The target was uS10, a protein of the small ribosomal subunit from Lachnoclostridium phytofermentans. The site lay mostly near its C-terminus, where a helix led through a loop into a strand, and also took in a few N-terminal residues.

Target sequence: MANQVMRITLKAYDHHLIDASAGKIIETVKKTGSKVSGPVPLPTKKEIVTVLRAVHKYKDSREQFEQRTHKRLIDIIAPTQKTVDALSRLEMPAGVYIDIKMKAK

The binder was a nanobody (VHH), which began as: EVQLVESGGGVVQPGGSLRLSCAASGFIFSSNNMYWYRQAAGIERELIASIDRDGSPNYVDSVKGRFTISRDNSENTMYLQMNSLRAEDTGLYYCTALIRLPVSPIGNRLKFYWGQGTLVTVSS

The predicted pose of the binder on its target:
Amino acid sequence: MANQVMRITLKAYDHHLIDASAGKIIETVKKTGSKVSGPVPLPTKKEIVTVLRAVHKYKDSREQFEQRTHKRLIDIIAPTQKTVDALSRLEMPAGVYIDIKMKAK
Amino acid sequence: EVQLVESGGGVVQPGGSLRLSCAASGFIFSSNNMYWYRQAAGIERELIASIDRDGSPNYVDSVKGRFTISRDNSENTMYLQMNSLRAEDTGLYYCTALIRLPVSPIGNRLKFYWGQGTLVTVSS
Repeated sequence: MANQVMRITLKAYDHHLIDASAGKIIETVKKTGSKVSGPVPLPTKKEIVTVLRAVHKYKDSREQFEQRTHKRLIDIIAPTQKTVDALSRLEMPAGVYIDIKMKAK
Repeated sequence: EVQLVESGGGVVQPGGSLRLSCAASGFIFSSNNMYWYRQAAGIERELIASIDRDGSPNYVDSVKGRFTISRDNSENTMYLQMNSLRAEDTGLYYCTALIRLPVSPIGNRLKFYWGQGTLVTVSS
């Protein structure tokens, strides 16, 4: 038997933003009656960014910044048309990247 | 403004083939996942196939091996090749995209766009 699953992947640099956005999606989906799994935190990607800060050409200063990309996974089981319509009305912050894939499993 | 225009539907005998097209405009096609839904009479729309930005397809079990989704980013067009058609494949076929729309300087809306549909009838 085929199961249809809508898989939503969220990415953001701000964990407060991503968690708030995930909660909003889950609440909206539950109100439409669809079953939801998640949010599942995926491994956070860490990047070290080194910036050279030259105050004088004979002196180097270096500053390291850590960037974290937070990821969350939400699966919506057998989403109804009502669920799709409700998600179409959601407003998401610009700092949250959302990818939606429809999967057969 | 976003437009999705389906074409290629028609009447075909069981075992036959059809190729559906979805012409897209008003957004960056190559940056978006694309979907085919179908709606049989008296039931809700159902996802049948998807293709992500990099061309990776996904299918529901009922169409695996019979349908092939593809995209041509240079023509802003998605396709659905339907082979070995069955009576249960009869329905209205919709092209769908999820688009991030800026609605303010600090926020975006995620909106599913739907075409008007193209009718496929499999009749003996």

Residues were numbered sequentially along each chain, not by an antibody scheme. All structures and effects on binding were computed predictions, and none was checked by experiment. Each round modified the best design so far, called the parent.

## Round 1: positions 98, 106 and 107

Changing Leu98 to Asp, Ile106 to Ser and Gly107 to Thr, all in the binder's third variable loop (CDR3), was expected to hurt. Neither this variant nor the starting design could be placed reliably on the target, so contacts offered no explanation. The starting design remained the parent.

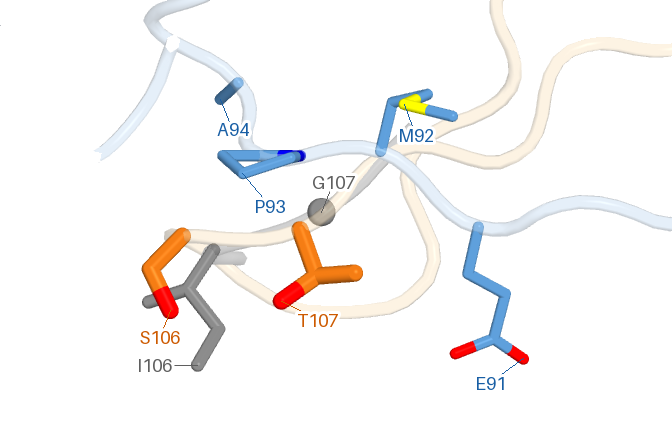
Gly107 to Thr and Ile106 to Ser, with old side chains in gray, new ones in orange, and target residues Glu91 through Ala94 in blue. Dashes in these pictures mark polar contacts in a single prediction; the discussion ignores those that don't recur across predictions.

## Round 2: position 108

Asn108 to Gln, in CDR3, was expected to help. The binder now took up a well-defined position. Gln108 formed a backbone-to-backbone hydrogen bond with target Met92, lay against Met92 and Ala94, and hydrogen-bonded to the backbone of Pro93 and Val96. Glutamine is one methylene longer than asparagine, which probably let its amide reach this target loop. The change was carried forward.

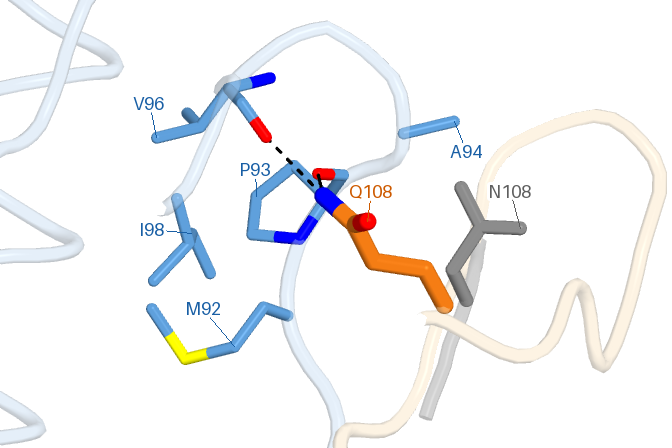
Asn108 to Gln beside target Met92, Pro93, Ala94 and Val96.

## Round 3: position 107

Gly107 to Met was expected to make little difference. Glycine had only grazed the target loop, whereas methionine rested against its Glu91 and Met92. Losses elsewhere, including binder Asn33's hydrogen bond to the backbone of target Ile100, may have offset the added contact. The parent was kept.

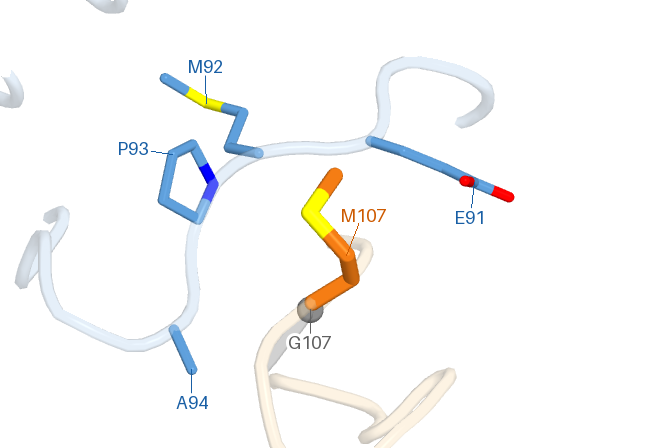
Gly107 to Met with target residues Glu91 through Ala94.

## Round 4: positions 100, 105 and 112

Together, Arg100 to Trp, Pro105 to Phe and Phe112 to Met in CDR3 were expected to hurt. Tryptophan traded arginine's packing against target Tyr97 for Met92 and Ile98, while position 105 still only skimmed target Ala94. Met112 kept phenylalanine's contact with target Val84 but lost Met6. No single change could be blamed, and all were dropped.

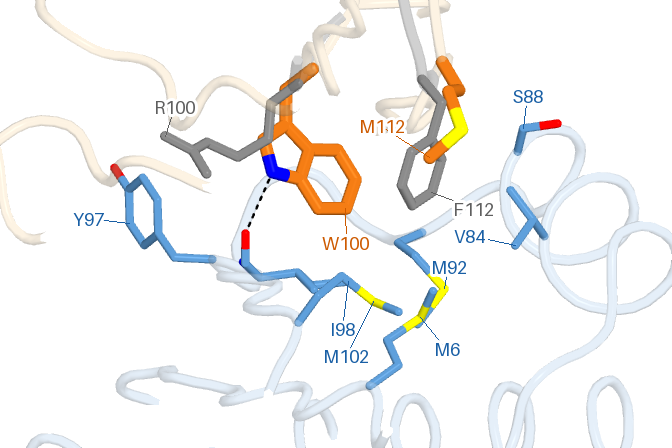
Arg100 to Trp and Phe112 to Met among target Met6, Val84, Met92, Tyr97 and Ile98.

## Round 5: positions 58, 106 and 109

Asn58 to Ser in CDR2, with Ile106 to Asp and Arg109 to Leu, was expected to hurt. The first two positions kept their hydrogen bonds to the target backbone. Arg109 had lain along target Ser88 and Arg89, but leucine met Glu91 instead, and binder Arg53 lost its salt bridge to target Asp99. Either loss could have contributed. The parent stood.

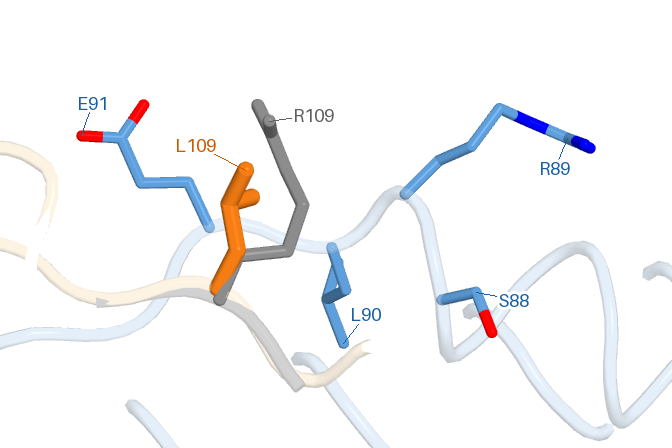
Arg109 to Leu next to target residues Ser88 through Glu91.

## Round 6: position 52

No real effect was expected from Asp52 to Glu in CDR2. Both acids formed a salt bridge with target Lys101, and the longer glutamate also packed against it. The length of the acid apparently mattered little, and Asp52 stayed.

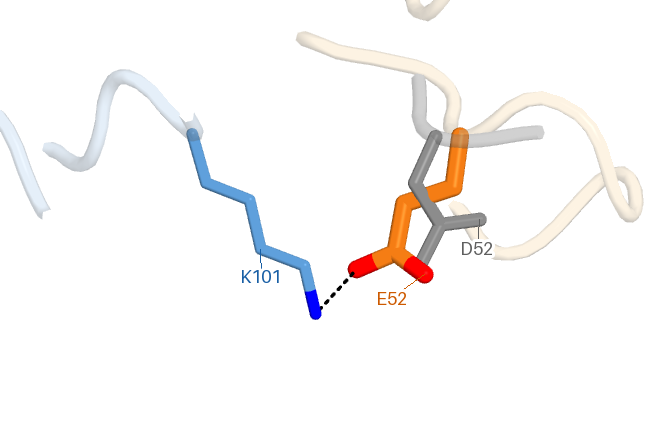
Asp52 to Glu beside target Lys101.

## Round 7: positions 98, 103 and 108

The combination of Leu98 to Gln, Val103 to Leu and Gln108 to Asn was expected to hurt. In the parent, Leu98 touched target Ile100, Val103 touched Glu91, and Gln108 held the target loop. The variant could no longer be placed with confidence and was discarded. Undoing round 2 was the likeliest cause, though the other changes may have contributed.

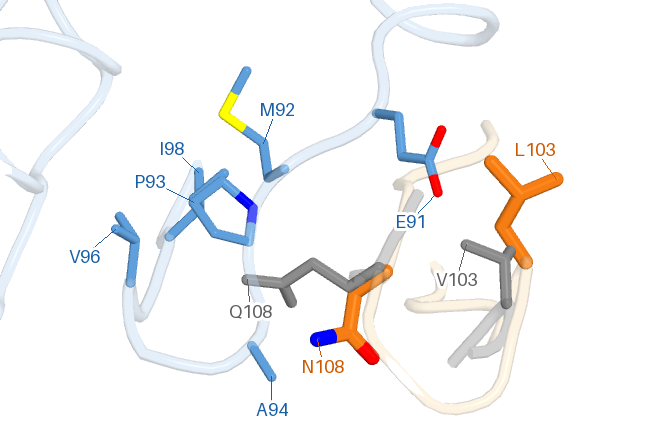
Gln108 to Asn and Val103 to Leu near target Glu91, Met92, Pro93, Ala94 and Val96.

## Round 8: position 112

On its own, Phe112 to Leu was expected to hurt slightly. Phenylalanine had spanned target Met6 and Val84, while leucine reached only Val84. A flat ring may have fitted this hydrophobic patch better than a smaller, branched side chain. Phe112 was retained.

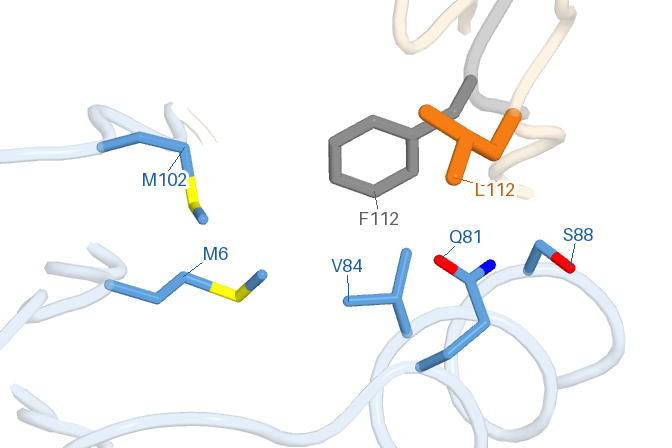
Phe112 to Leu with target Met6, Val84, Ser88 and Met102.

## Round 9: positions 50 and 107

Ser50 to Val in CDR2 and Gly107 to Lys left predicted binding about the same. Valine settled against target Met102, which serine had scarcely reached, but binder Tyr35 lost its packing there, so one contact may simply have replaced another. Lys107, like glycine, only brushed the target loop. Neither change was kept.

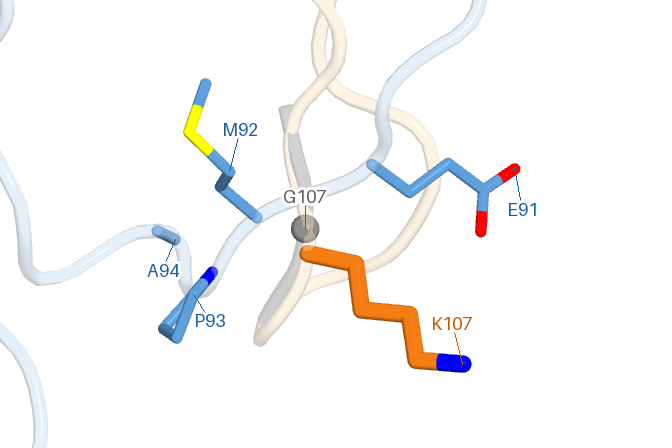
Gly107 to Lys alongside target residues Glu91 through Ala94.

## Round 10: positions 52 and 58

Pairing Asp52 to Phe with Asn58 to Asp was expected to help greatly. Phe52 gave up the salt bridge to target Lys101 and packed against that residue instead. Asp58 preserved the hydrogen bond to the backbone of target Ala104, and binder Ser50 gained one to the backbone of Met102.

Lysine's long hydrocarbon stem can make a good surface for an aromatic ring, and Asp58 may have suited the positive charge of target Lys101 and Lys103. Neither change was tested alone, so the credit belonged to the pair. This design became the parent.

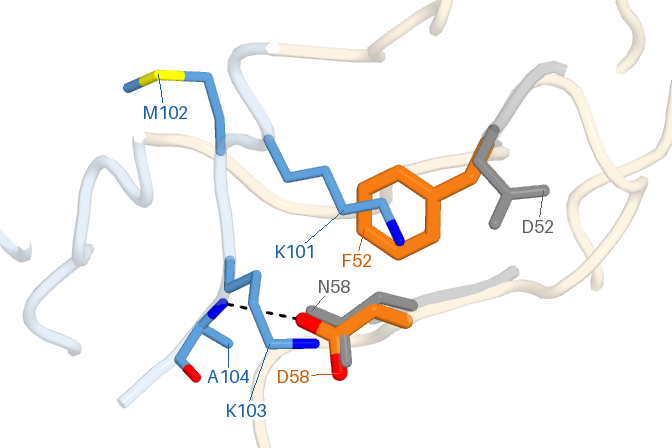
Asp52 to Phe and Asn58 to Asp along target residues Lys101 through Ala104.

## Round 11: positions 98, 107 and 110

Leu98 to Gln, Gly107 to Leu and Leu110 to Ile were jointly expected to help. Gln98 touched target Ile100 as leucine had, and position 107 stayed at the fringe. Ile110 lost a backbone hydrogen bond to target Ser88 but covered Ile98 as well as Ile100. Broader hydrophobic contact with the strand was a plausible reason, though it was not isolated. All three changes were carried forward.

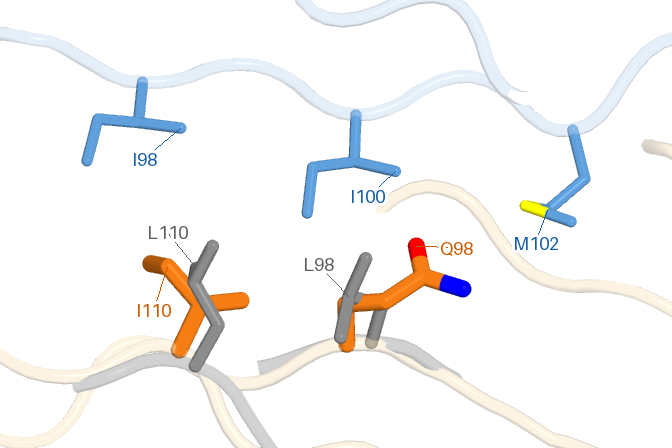
Leu110 to Ile and Leu98 to Gln with target Ile98, Ile100 and Met102.

## Round 12: positions 52, 108 and 110

Changing Phe52 to Gln, Gln108 to Leu and Ile110 to Phe was expected to hurt badly. Gln52 hardly reached target Lys101. Leu108 kept the backbone pairing with target Met92 but, lacking a side-chain amide, lost the hydrogen bonds to Pro93 and Val96. Phe110 left target Ile100 and contacted Leu90, Met92 and Ile98.

The whole binder shifted, and its Asn33 and Tyr35 lost their hydrogen bonds to the target strand's backbone. Disturbing several anchors at once probably explained the size of the setback. The parent was unchanged.

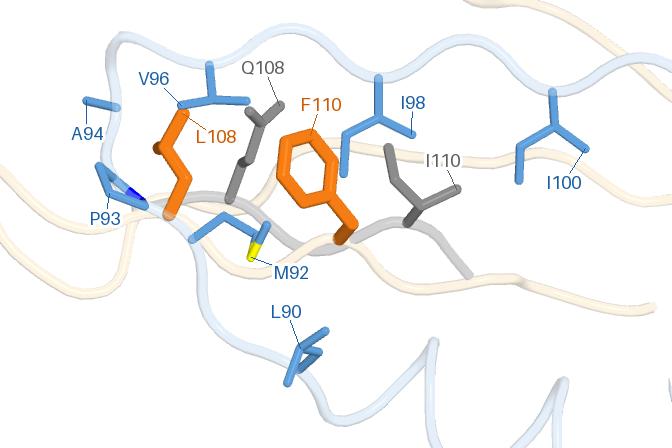
Gln108 to Leu and Ile110 to Phe among target Leu90, Met92, Pro93, Val96, Ile98 and Ile100.

## Round 13: position 33

In CDR1, Asn33 to His was expected to help slightly. Histidine kept the hydrogen bond to target Asp99, lost the one to the backbone of Ile100, and added packing against Lys101. A polar ring seemed able to serve both the acid and the lysine's stem. His33 joined the parent.

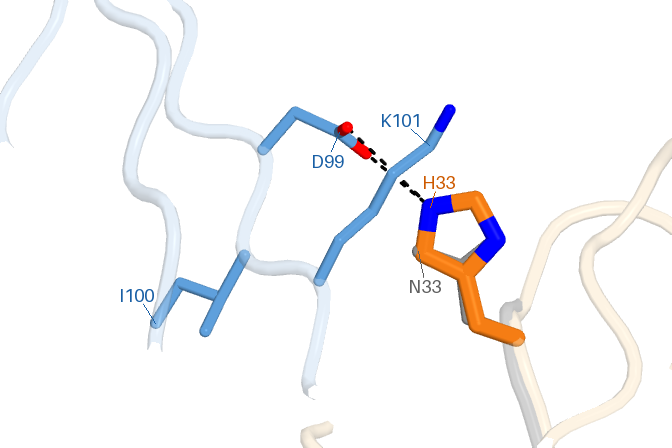
Asn33 to His beside target Asp99, Ile100 and Lys101.

## Round 14: positions 35, 106 and 112

Tyr35 to Met, Ile106 to Trp and Phe112 to His were together expected neither to help nor to hurt appreciably. Met35 still touched target Met102 but lost tyrosine's hydrogen bonds to the strand. Trp106 kept the backbone pairing with target Ala94. His112 held on to target Val84 and Ser88 but lost Met6. The contacts did not clearly explain why these losses were tolerated. The changes were not adopted.

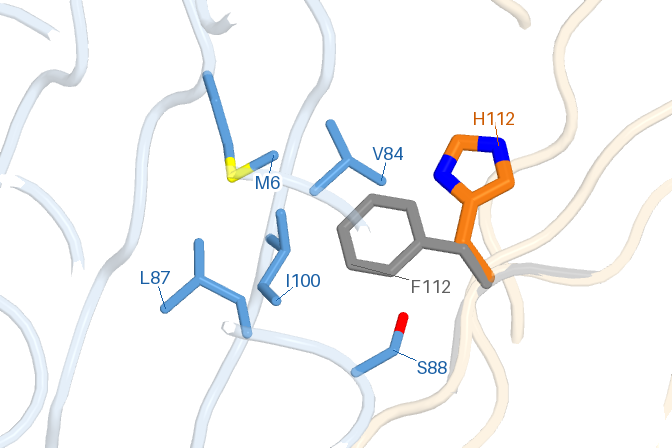
Phe112 to His near target Met6, Val84, Leu87 and Ser88.

## The resulting design

The best design came from round 13 and was predicted to bind far better than the start. It carried Asn33 to His, Asp52 to Phe, Asn58 to Asp, Leu98 to Gln, Gly107 to Leu, Asn108 to Gln and Leu110 to Ile.

Final sequence: EVQLVESGGGVVQPGGSLRLSCAASGFIFSSNHMYWYRQAAGIERELIASIFRDGSPDYVDSVKGRFTISRDNSENTMYLQMNSLRAEDTGLYYCTAQIRLPVSPILQRIKFYWGQGTLVTVSS

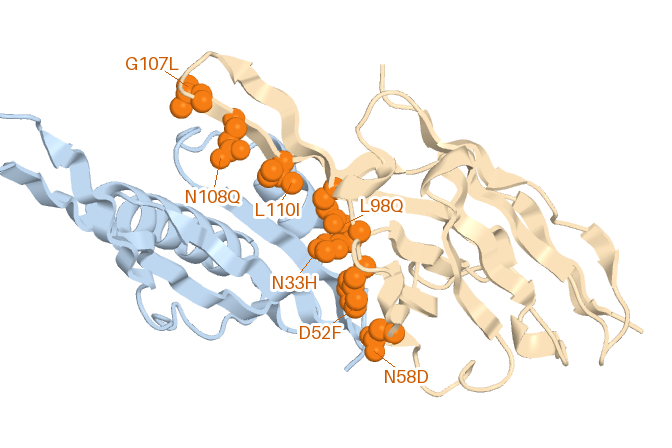
The whole final complex, with the target in pale blue, the binder in pale orange, and side chains that differ from the start as orange spheres.

## What the target wanted from a binder

The predictions favored hydrogen bonds to the target's backbone, flanked by close packing. At the target loop, the clearest preference was binder Gln108, whose amide apparently had the right reach. Along the strand, they favored aromatic Phe52 against target Lys101, paired with acidic Asp58, and more modestly a polar ring, His33, beside target Asp99. Branched, hydrophobic Ile110 over target Ile98 and Ile100 belonged to another favorable combination. At the helix, binder Arg109 lay along target Ser88 and Arg89, and a ring at binder position 112 seemed best against target Val84.

The predictions argued against leucine at 112 and, on evidence partly from combined changes, against shortening Gln108 or removing its amide. Combinations that replaced Arg100, Arg109, Phe52 or Ile110 also fared worse. Extra bulk at the peripheral position 107 brought no clear predicted benefit of its own, and neither did a longer acid at 52.